# Side-chain substitutions in a minibinder against an Amycolatopsis anti-anti-sigma factor

The surface this binder covers on its target, an anti-anti-sigma factor from Amycolatopsis, is mostly helical and mixes leucines and alanines with polar and charged side chains. The 74-residue minibinder meets it with its second and third helices and the loop that follows them.

Target sequence: MKDLAPSDHGNDMTCTVMCTAESTVVAVTGSLDGTAAGHLLSRLTEEIALRPRALIVDLTRVSFCSAQCLRSLLVASADAHAVGVPCVNVSDQRAVRRPVSLLELDQLLQVHDNVAAARKWLSVVHNISTTNG

Starting binder sequence: FEEEYRELRRLAEAGPDDEEAAIELLRRILRLYWDVLMAITGKNAEELHRLFREILRIFDRVANAWPEVFAEEN

Structure prediction before any mutation:
């Protein structure tokens, strides 16, 4: 049996960052196992350090969310809170919503079904809109 | 928060007896995490961040022992 499969890159997750005037969206694709969850947390930490007006973690294309994924999202939420950056999560996938609902994390992680709902919540609750103060 | 953390740590180290007990323990751990987060006023952040990390450590212990909580049902 050869170890010619160093290309475990096939199970890597990817992040795409889309910045707007009112928020930064981190769109995540793939499987969030322990290694990928650590990478996601590192990326979210970098984006929080930039002090966006809000951070939206779009998990719509995540096929598997491990315990490490949930842990990473909670740490990111705490990091954002510490610096005053509103942070919300987006998913309609059962792979994400099931453990979130089972562990009663919906409000702790501020989970919304889609980015539009997340933006609406941010505008109402955190006063993040196109209106500049 | 310290006494609740210590009790949850003891329960995590002892291990829940079944999946439902594991879920309930995970819920309690995460509820404590949130309560600590909401108590941050800026002046005690360093101490509370240390407690955050300790709470997440016991979350990891329980979650790693019960991966089926996070798996889709077959």
């Amino acid at each position: 049996m050869k170890d010619l499969a160093p290309s475990d890159h096939g199970n890597d997750m990817t992040c795409t960052v889309m910045c707007t005037a009112e928020s930064t969206v981190v769109a995540v694709t793939g499987s969030l196992d322990g290694t990928a969850a650590g990478h996601l947390l590192s990326r979210l930490t970098e984006e929080i350090a930039l002090r966006p007006r809000a951070l939206i973690v779009d998990l719509t294309r995540v096929s598997f969310c491990s315990a490490q994924c949930l842990r990473s999202l909670l740490v990111a939420s705490a990091d954002a809170h510490a610096v005053g950056v509103p942070c919300v999560n987006v998913s309609d996938q059962r792979a994400v919503r099931r453990p979130v609902s089972l562990l009663e994390l919906d409000q702790l992680l501020q989970v919304h079904d889609n980015v539009a709902a997340a933006r609406k919540w941010l505008s109402v609750v955190h006063n993040i809109s196109t209106t500049n103060g | 928060f310290e006494e609740e953390y210590r009790e949850l740590r003891r329960l995590a180290e002892a291990g829940p007896d079944d999946e439902e007990a594991a879920i309930e323990l995970l819920r309690r751990i995460l509820r404590l995490y949130w309560d600590v987060l909401m108590a941050i006023t800026g002046k005690n952040a360093e101490e509370l961040h240390r407690l955050f990390r300790e709470i997440l450590r016991i979350f990891d212990r329980v979650a790693n022992a019960w991966p089926e909580v996070f798996a889709e049902e077959n």

Every structure here is modelled, and every verdict on binding is a prediction drawn from those models rather than a measurement. Each candidate is built on the current lead, the best design so far, and compared with it.

## Candidate 1: D60Y

Under D60Y, predicted affinity for the target holds about steady. The binder's aspartate, on helix 3, forms a salt bridge with target R71. Tyrosine gives up that charge pairing but lies against target A67, Q68 and R71, so broader packing may offset the loss. The starting design remains the current lead.

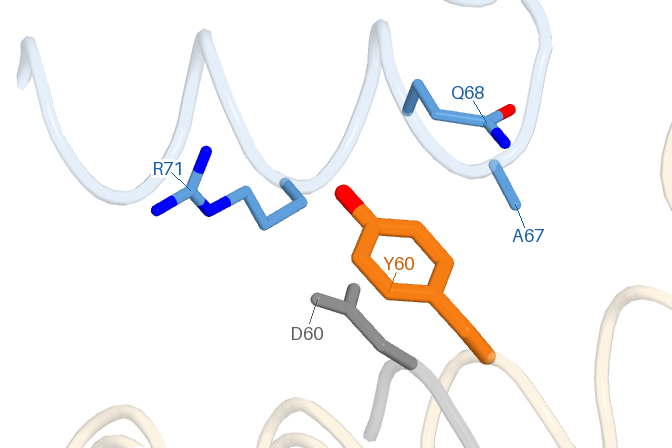
D60Y beside target A67, Q68 and R71, with the old side chain gray, the new one orange and target residues blue. Throughout, dashed lines are the polar contacts of just the one model drawn; the discussion ignores those that don't recur across predictions.

## Candidate 2: E68N

The modelled interaction of the E68N variant is far stronger than the current lead's. The loop glutamate has no lasting partner, and asparagine only grazes target F64. Nearby, however, binder F70 gains a backbone hydrogen bond to target R98 and contact with target L102, suggesting that the loop settles more favorably. E68N is carried forward.

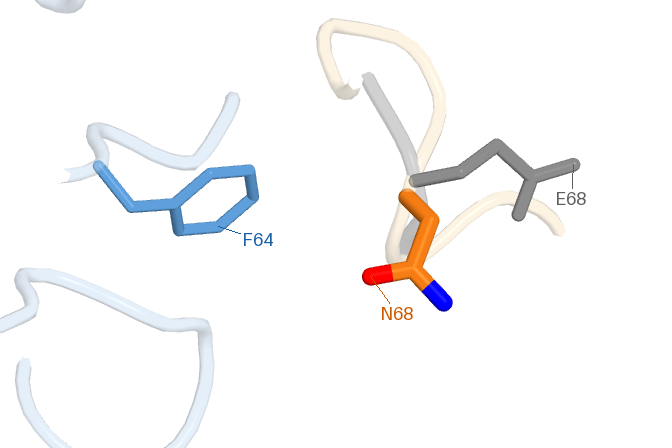
E68N near target F64, with the old binder laid onto the new pose.

## Candidate 3: L30R

With L30R introduced, the binder's predicted affinity falls sharply. Binder L30 reaches from helix 2 into a cluster of target leucines, including L74 and L105. The variant cannot be placed reliably on the target, plausibly because burying a charge among nonpolar groups is costly. Leucine stays.

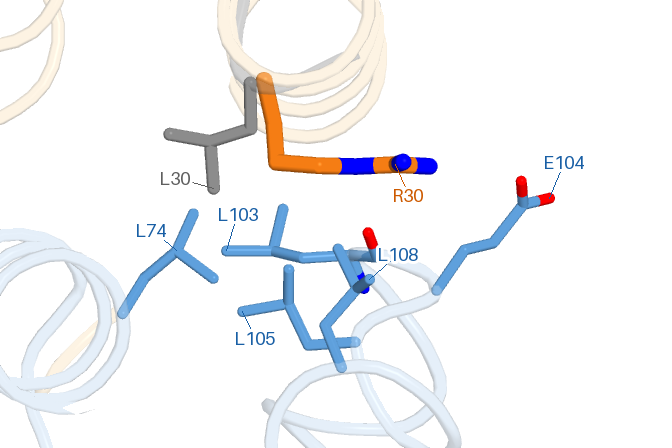
L30R laid onto the earlier design's pose, with target L74, L103, E104, L105 and L108.

## Candidate 4: W34I and F59I

In the W34I and F59I variant, predicted recognition of the target is far poorer. Binder W34 normally rests on target L108, and binder F59 on target A67 and R71. No dependable binding arrangement emerges with the isoleucines, which may be too small to replace aromatic rings, though neither can be blamed alone. Both are dropped.

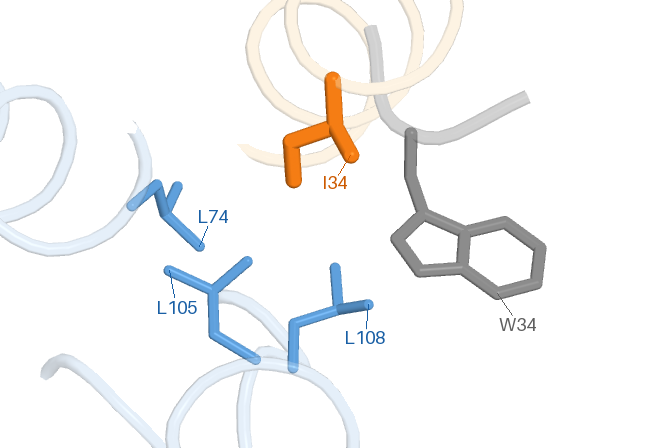
W34I with target L74, L105 and L108.

## Candidate 5: L37R

Under L37R, computed affinity goes up. Leucine at this helix 2 position touches target A78; arginine preserves that contact and adds a salt bridge to target D79. It probably suits the site because its hydrocarbon stem can pack while its charged tip reaches an acid. L37R joins the current lead.

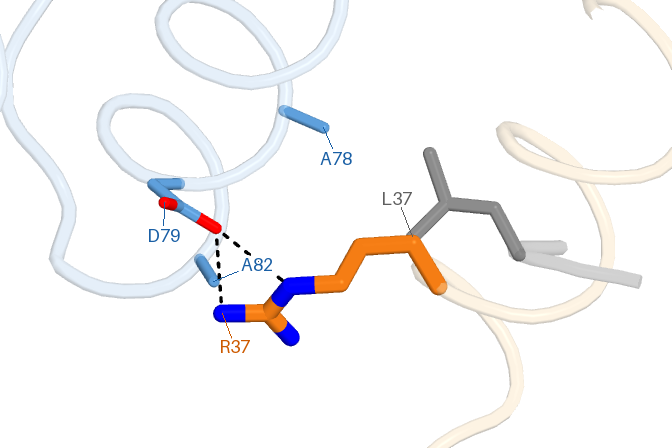
L37R with target A78, D79 and A82.

## Candidate 6: W34F and E72Q

The interaction made by the W34F and E72Q variant loses much predicted strength. At binder position 34, the smaller ring keeps target A78 and L108 and reaches H81, but leaves L74 and S77. In the loop, glutamine exchanges salt bridges with target R94 and R98 for a hydrogen bond to the target's S63 backbone and contact with its A95. Either loss could matter, and neither substitution is kept.

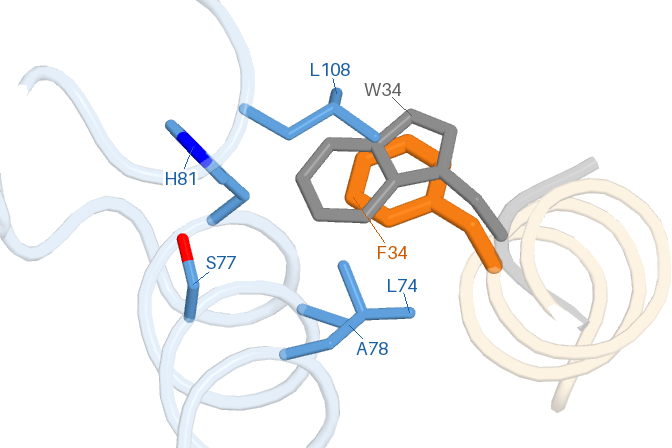
W34F with target L74, S77, A78, H81 and L108.

## Candidate 7: A71L

With A71L introduced, expected affinity falls. The loop alanine only brushes target R98, whereas the leucine's backbone forms a hydrogen bond to it. Binder F70 meanwhile loses its own bond to that arginine, so the bulkier side chain may shift the loop unfavorably. Alanine is retained.

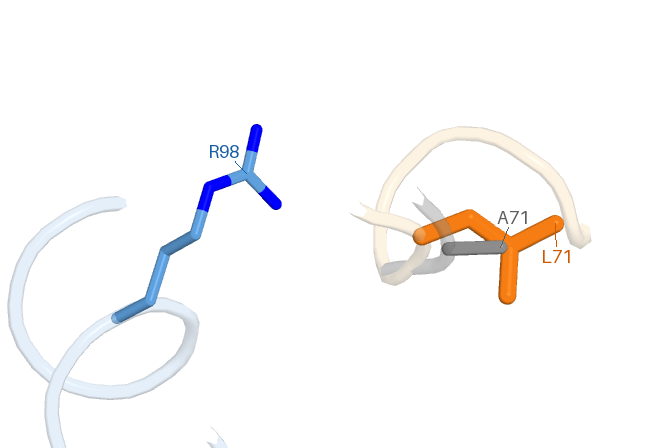
A71L beside target R98.

## Candidate 8: N64L

In the N64L variant, modelled recognition is poorer. Binder N64, on helix 3, forms a hydrogen bond with target Q68. Leucine's side chain cannot do this and finds no consistent contact in exchange, which suggests that the pairing of amides is useful. The current lead is unchanged.

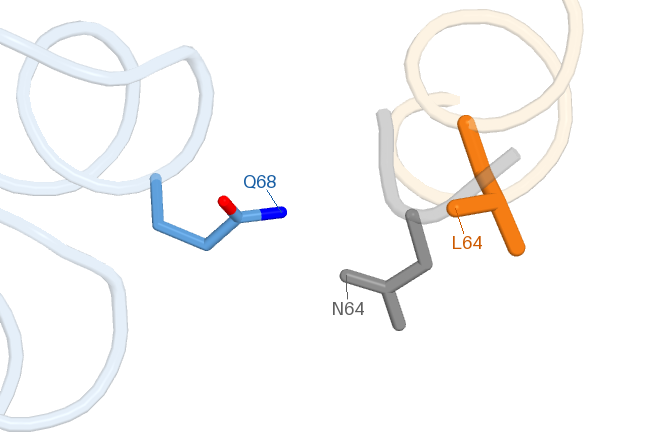
N64L beside target Q68.

## Candidate 9: L30F and Y33F

Under L30F and Y33F, predicted affinity drops steeply. Both positions keep their partners, while binder F30 adds target L103 and binder F33 adds target L74. Yet binder F70 loses its bond to target R98 and its contact with target P99. Extra bulk on helix 2 may disturb the loop's fit, although the two effects cannot be separated. The pair is discarded.

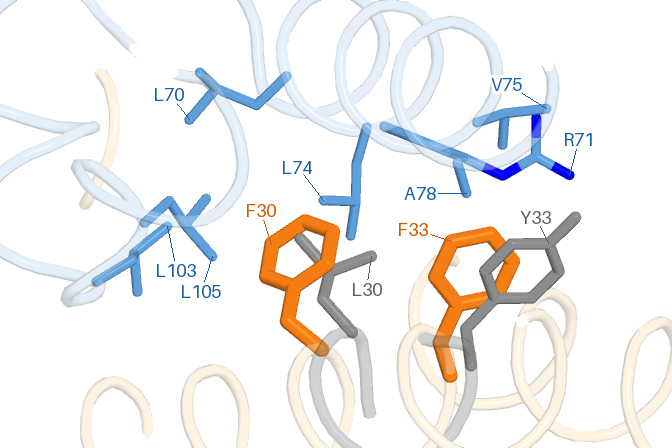
L30F and Y33F with target L70, R71, L74, V75, A78, L103 and L105.

## Candidate 10: E19P and E73V

The interaction made by the E19P and E73V variant gains predicted strength. Neither glutamate engages the target consistently, nor does the new proline on helix 2. Binder V73 lies against target L102, and both it and binder N74 form backbone hydrogen bonds to target R98, while binder E72 loses its salt bridges. The rearranged loop is a plausible explanation, but proline may also contribute. Both substitutions are carried forward.

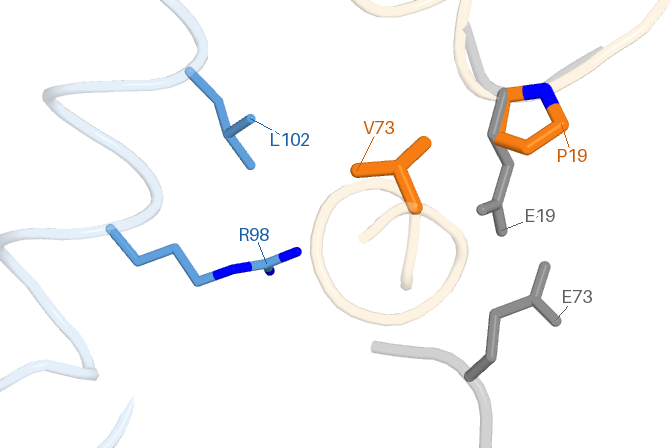
E73V and E19P, with target R98 and L102 drawn and the old binder laid onto the new pose.

## Candidate 11: W34Y and F70I

With W34Y and F70I introduced, computed affinity falls. Tyrosine retains only target L108 among the tryptophan's partners. Isoleucine gains target S66 but gives up target L70, L102 and the backbone bond to R98. Both replacements seem to cover their nonpolar patches less fully, though their shares of the loss are unknown. Neither is adopted.

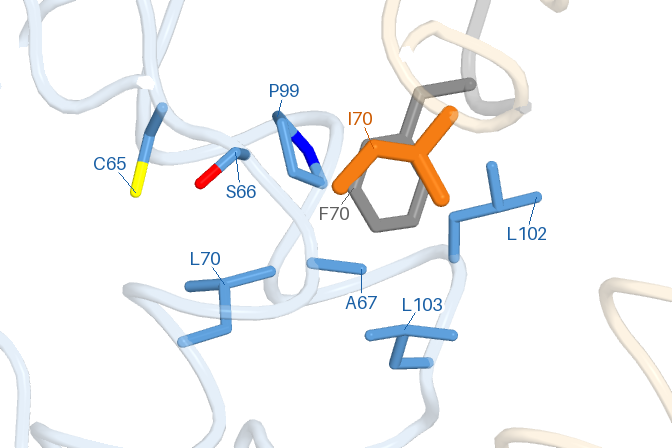
F70I with target C65, S66, A67, L70, P99, L102 and L103.

## Candidate 12: Y33F and F70Y

In the Y33F and F70Y variant, predicted recognition is poorer. Binder position 33 keeps target V75 and adds L74. Binder Y70 forms hydrogen bonds to the target backbone at C65 and A67, but leaves target L70 and L103. Satisfying the hydroxyl may draw the ring away from those leucines, although Y33F could share responsibility. The current lead stands.

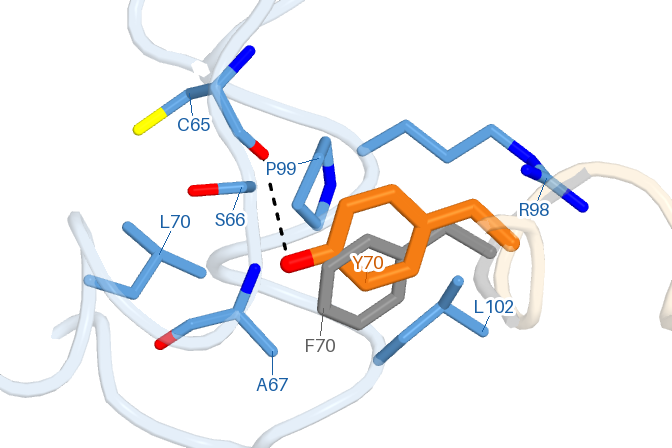
F70Y with target C65, S66, A67, L70, R98, P99 and L102.

## Candidate 13: L26Y and L56I

Under L26Y and L56I, expected affinity goes down. On helix 2, tyrosine presses against target A67 and L103, which leucine scarcely reaches. On helix 3, isoleucine keeps target R71 but loses V75, and binder N64 loses its bond to target Q68. These losses may outweigh the new packing, and the pair is set aside.

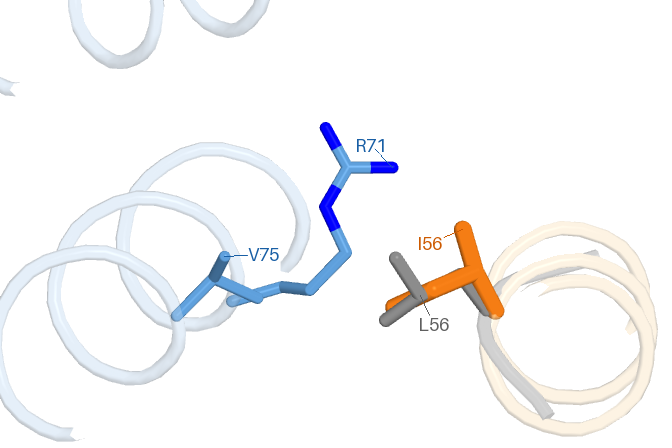
L56I with target R71 and V75.

## Candidate 14: E72A

The E72A variant's interaction keeps roughly the predicted strength of the current lead. Binder E72 has had no regular target partner since candidate 10, and alanine has none either. The charge appears dispensable in this loop arrangement, but without an advantage the substitution is not kept.

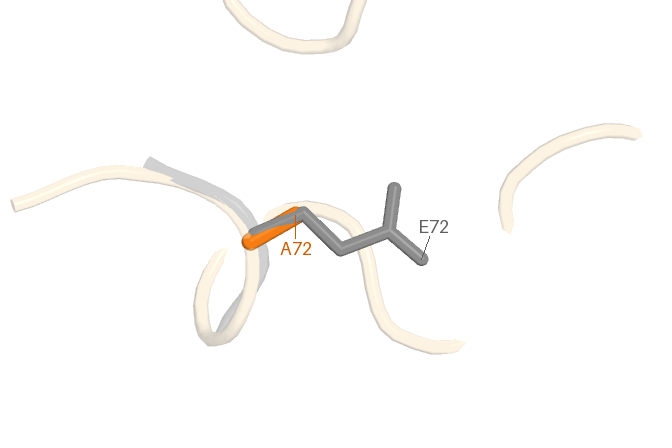
E72A, with no target residue close enough to draw.

## Candidate 15: D60E and A63Y

With D60E and A63Y introduced, predicted affinity falls a long way. Glutamate preserves the salt bridge to target R71. Where alanine touches target Q68, tyrosine instead reaches target A67, L70 and L103 and bonds to the C65 backbone. Binder L30 and F59 lose target R71, and binder L56 loses target V75, suggesting that the larger pair unseats the helices. Both are dropped.

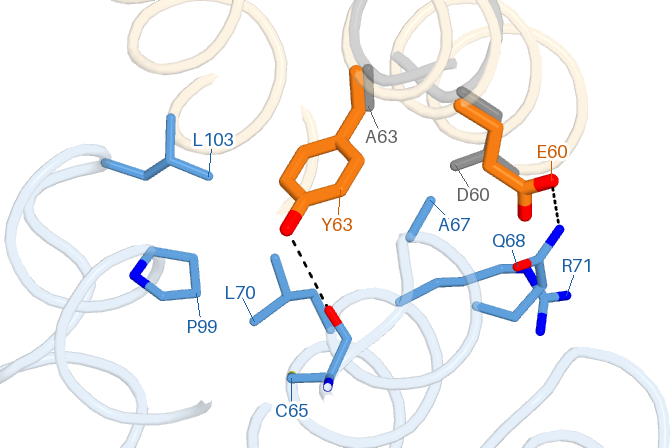
A63Y and D60E with target C65, A67, Q68, L70, R71, P99 and L103, the old binder laid onto the new pose.

## Candidate 16: F52S

In the F52S variant, modelled recognition is better. Neither phenylalanine nor serine at this helix 3 position makes sustained contact with the target, and binder N74 loses its backbone bond to target R98. The contacts do not explain the gain. F52S enters the current lead.

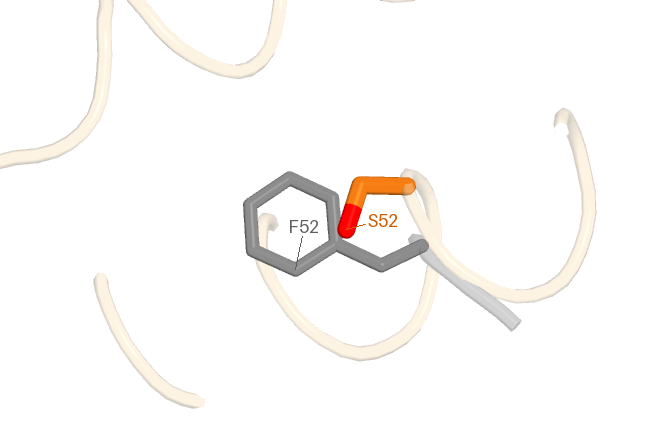
F52S, with no target residue near enough to show.

## Candidate 17: L56F

Under L56F, computed affinity stays about level. Phenylalanine rests on target R71 and V75 just as leucine does, though binder D60 loses its packing against that arginine. The site apparently has room for a ring without rewarding it, and leucine stays.

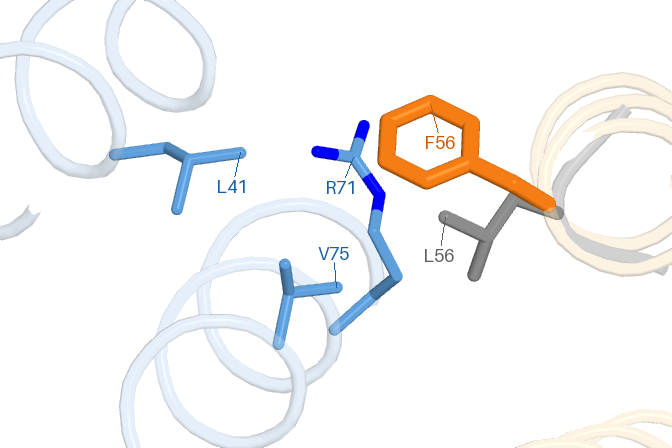
L56F with target L41, R71 and V75.

## Candidate 18: I23R and R31A

The interaction made by the I23R and R31A variant roughly matches the current lead's predicted strength. Binder R23 keeps isoleucine's contact with target L102, while binder A31 loses a glancing touch on target E104. Binder E72 regains its salt bridges as binder V73 releases the target, possibly an even exchange. Neither substitution is carried forward.

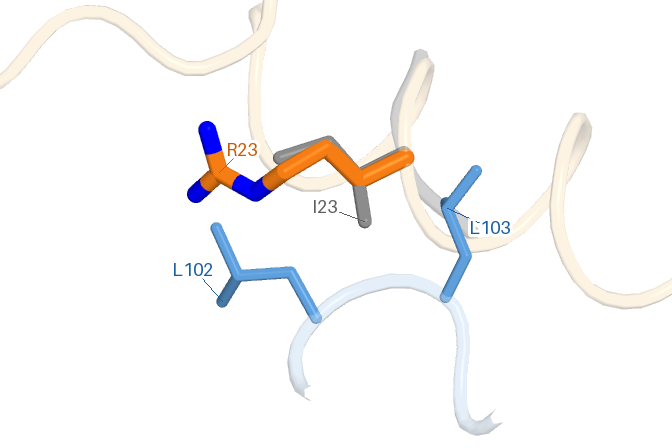
I23R with target L102 and L103.

## Candidate 19: R61L and E72A

With R61L and E72A introduced, predicted affinity is essentially unchanged. Neither binder position holds the target before or after, which may explain the tolerance. Binder N74 recovers its bond to target R98, while binder V73 slips off target L102. The current lead stands.

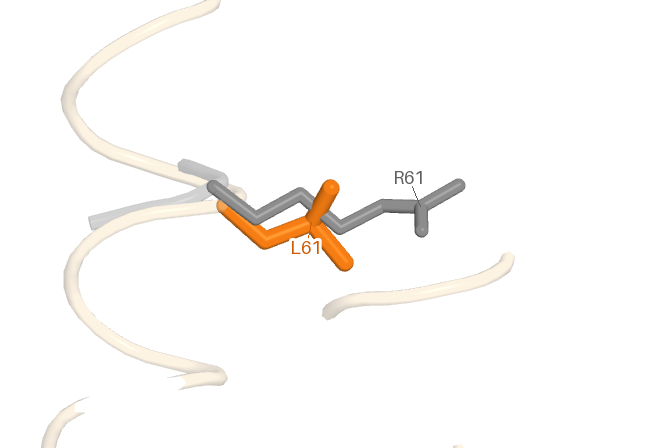
R61L, with no target residue close enough to draw.

## The resulting design

The best design overall is candidate 16, which carries E19P, L37R, F52S, E68N and E73V and is predicted to bind far better than the start.

Final binder sequence: FEEEYRELRRLAEAGPDDPEAAIELLRRILRLYWDVRMAITGKNAEELHRLSREILRIFDRVANAWPNVFAEVN

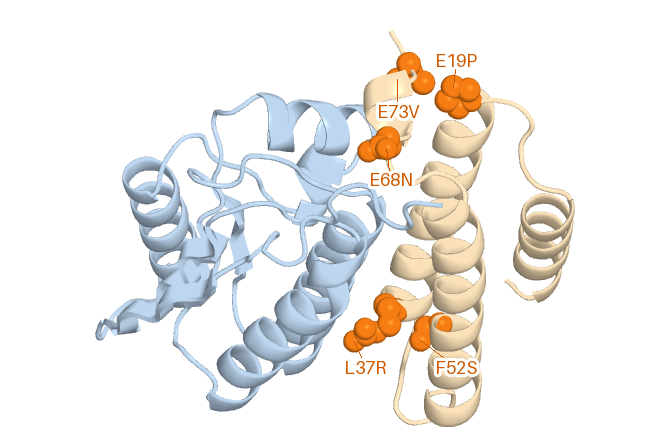
The final complex, with the target pale blue, the binder pale orange and side chains that differ from the start as orange spheres.

## What this target wants from a binder

On binder helix 2, the predictions favor leucine at 30 and tryptophan at 34 against the target's leucine-rich patch, with arginine at 37 reaching target D79. Binder Y33 covers target L74 and V75, and binder R27 pairs with target E104, though R27 is never varied.

On helix 3, they favor leucine or phenylalanine at 56 across target R71 and V75, and asparagine at 64 for target Q68. Position 60 accepts aspartate or tyrosine, and serine is preferred to phenylalanine at 52 for unclear reasons. In the loop, they favor asparagine at 68, phenylalanine at 70, a small alanine at 71 and valine at 73 (tested alongside proline at 19), with the backbone bonded to target R98.

The predictions discourage a charge at binder position 30 and leucine at 64 or 71. They also disfavor smaller side chains at 34, 59 and 70, a hydroxyl at 70, and rings at 30 and 63, although that evidence comes from paired substitutions. Throughout, a new contact is worth judging together with what it displaces elsewhere in the interface.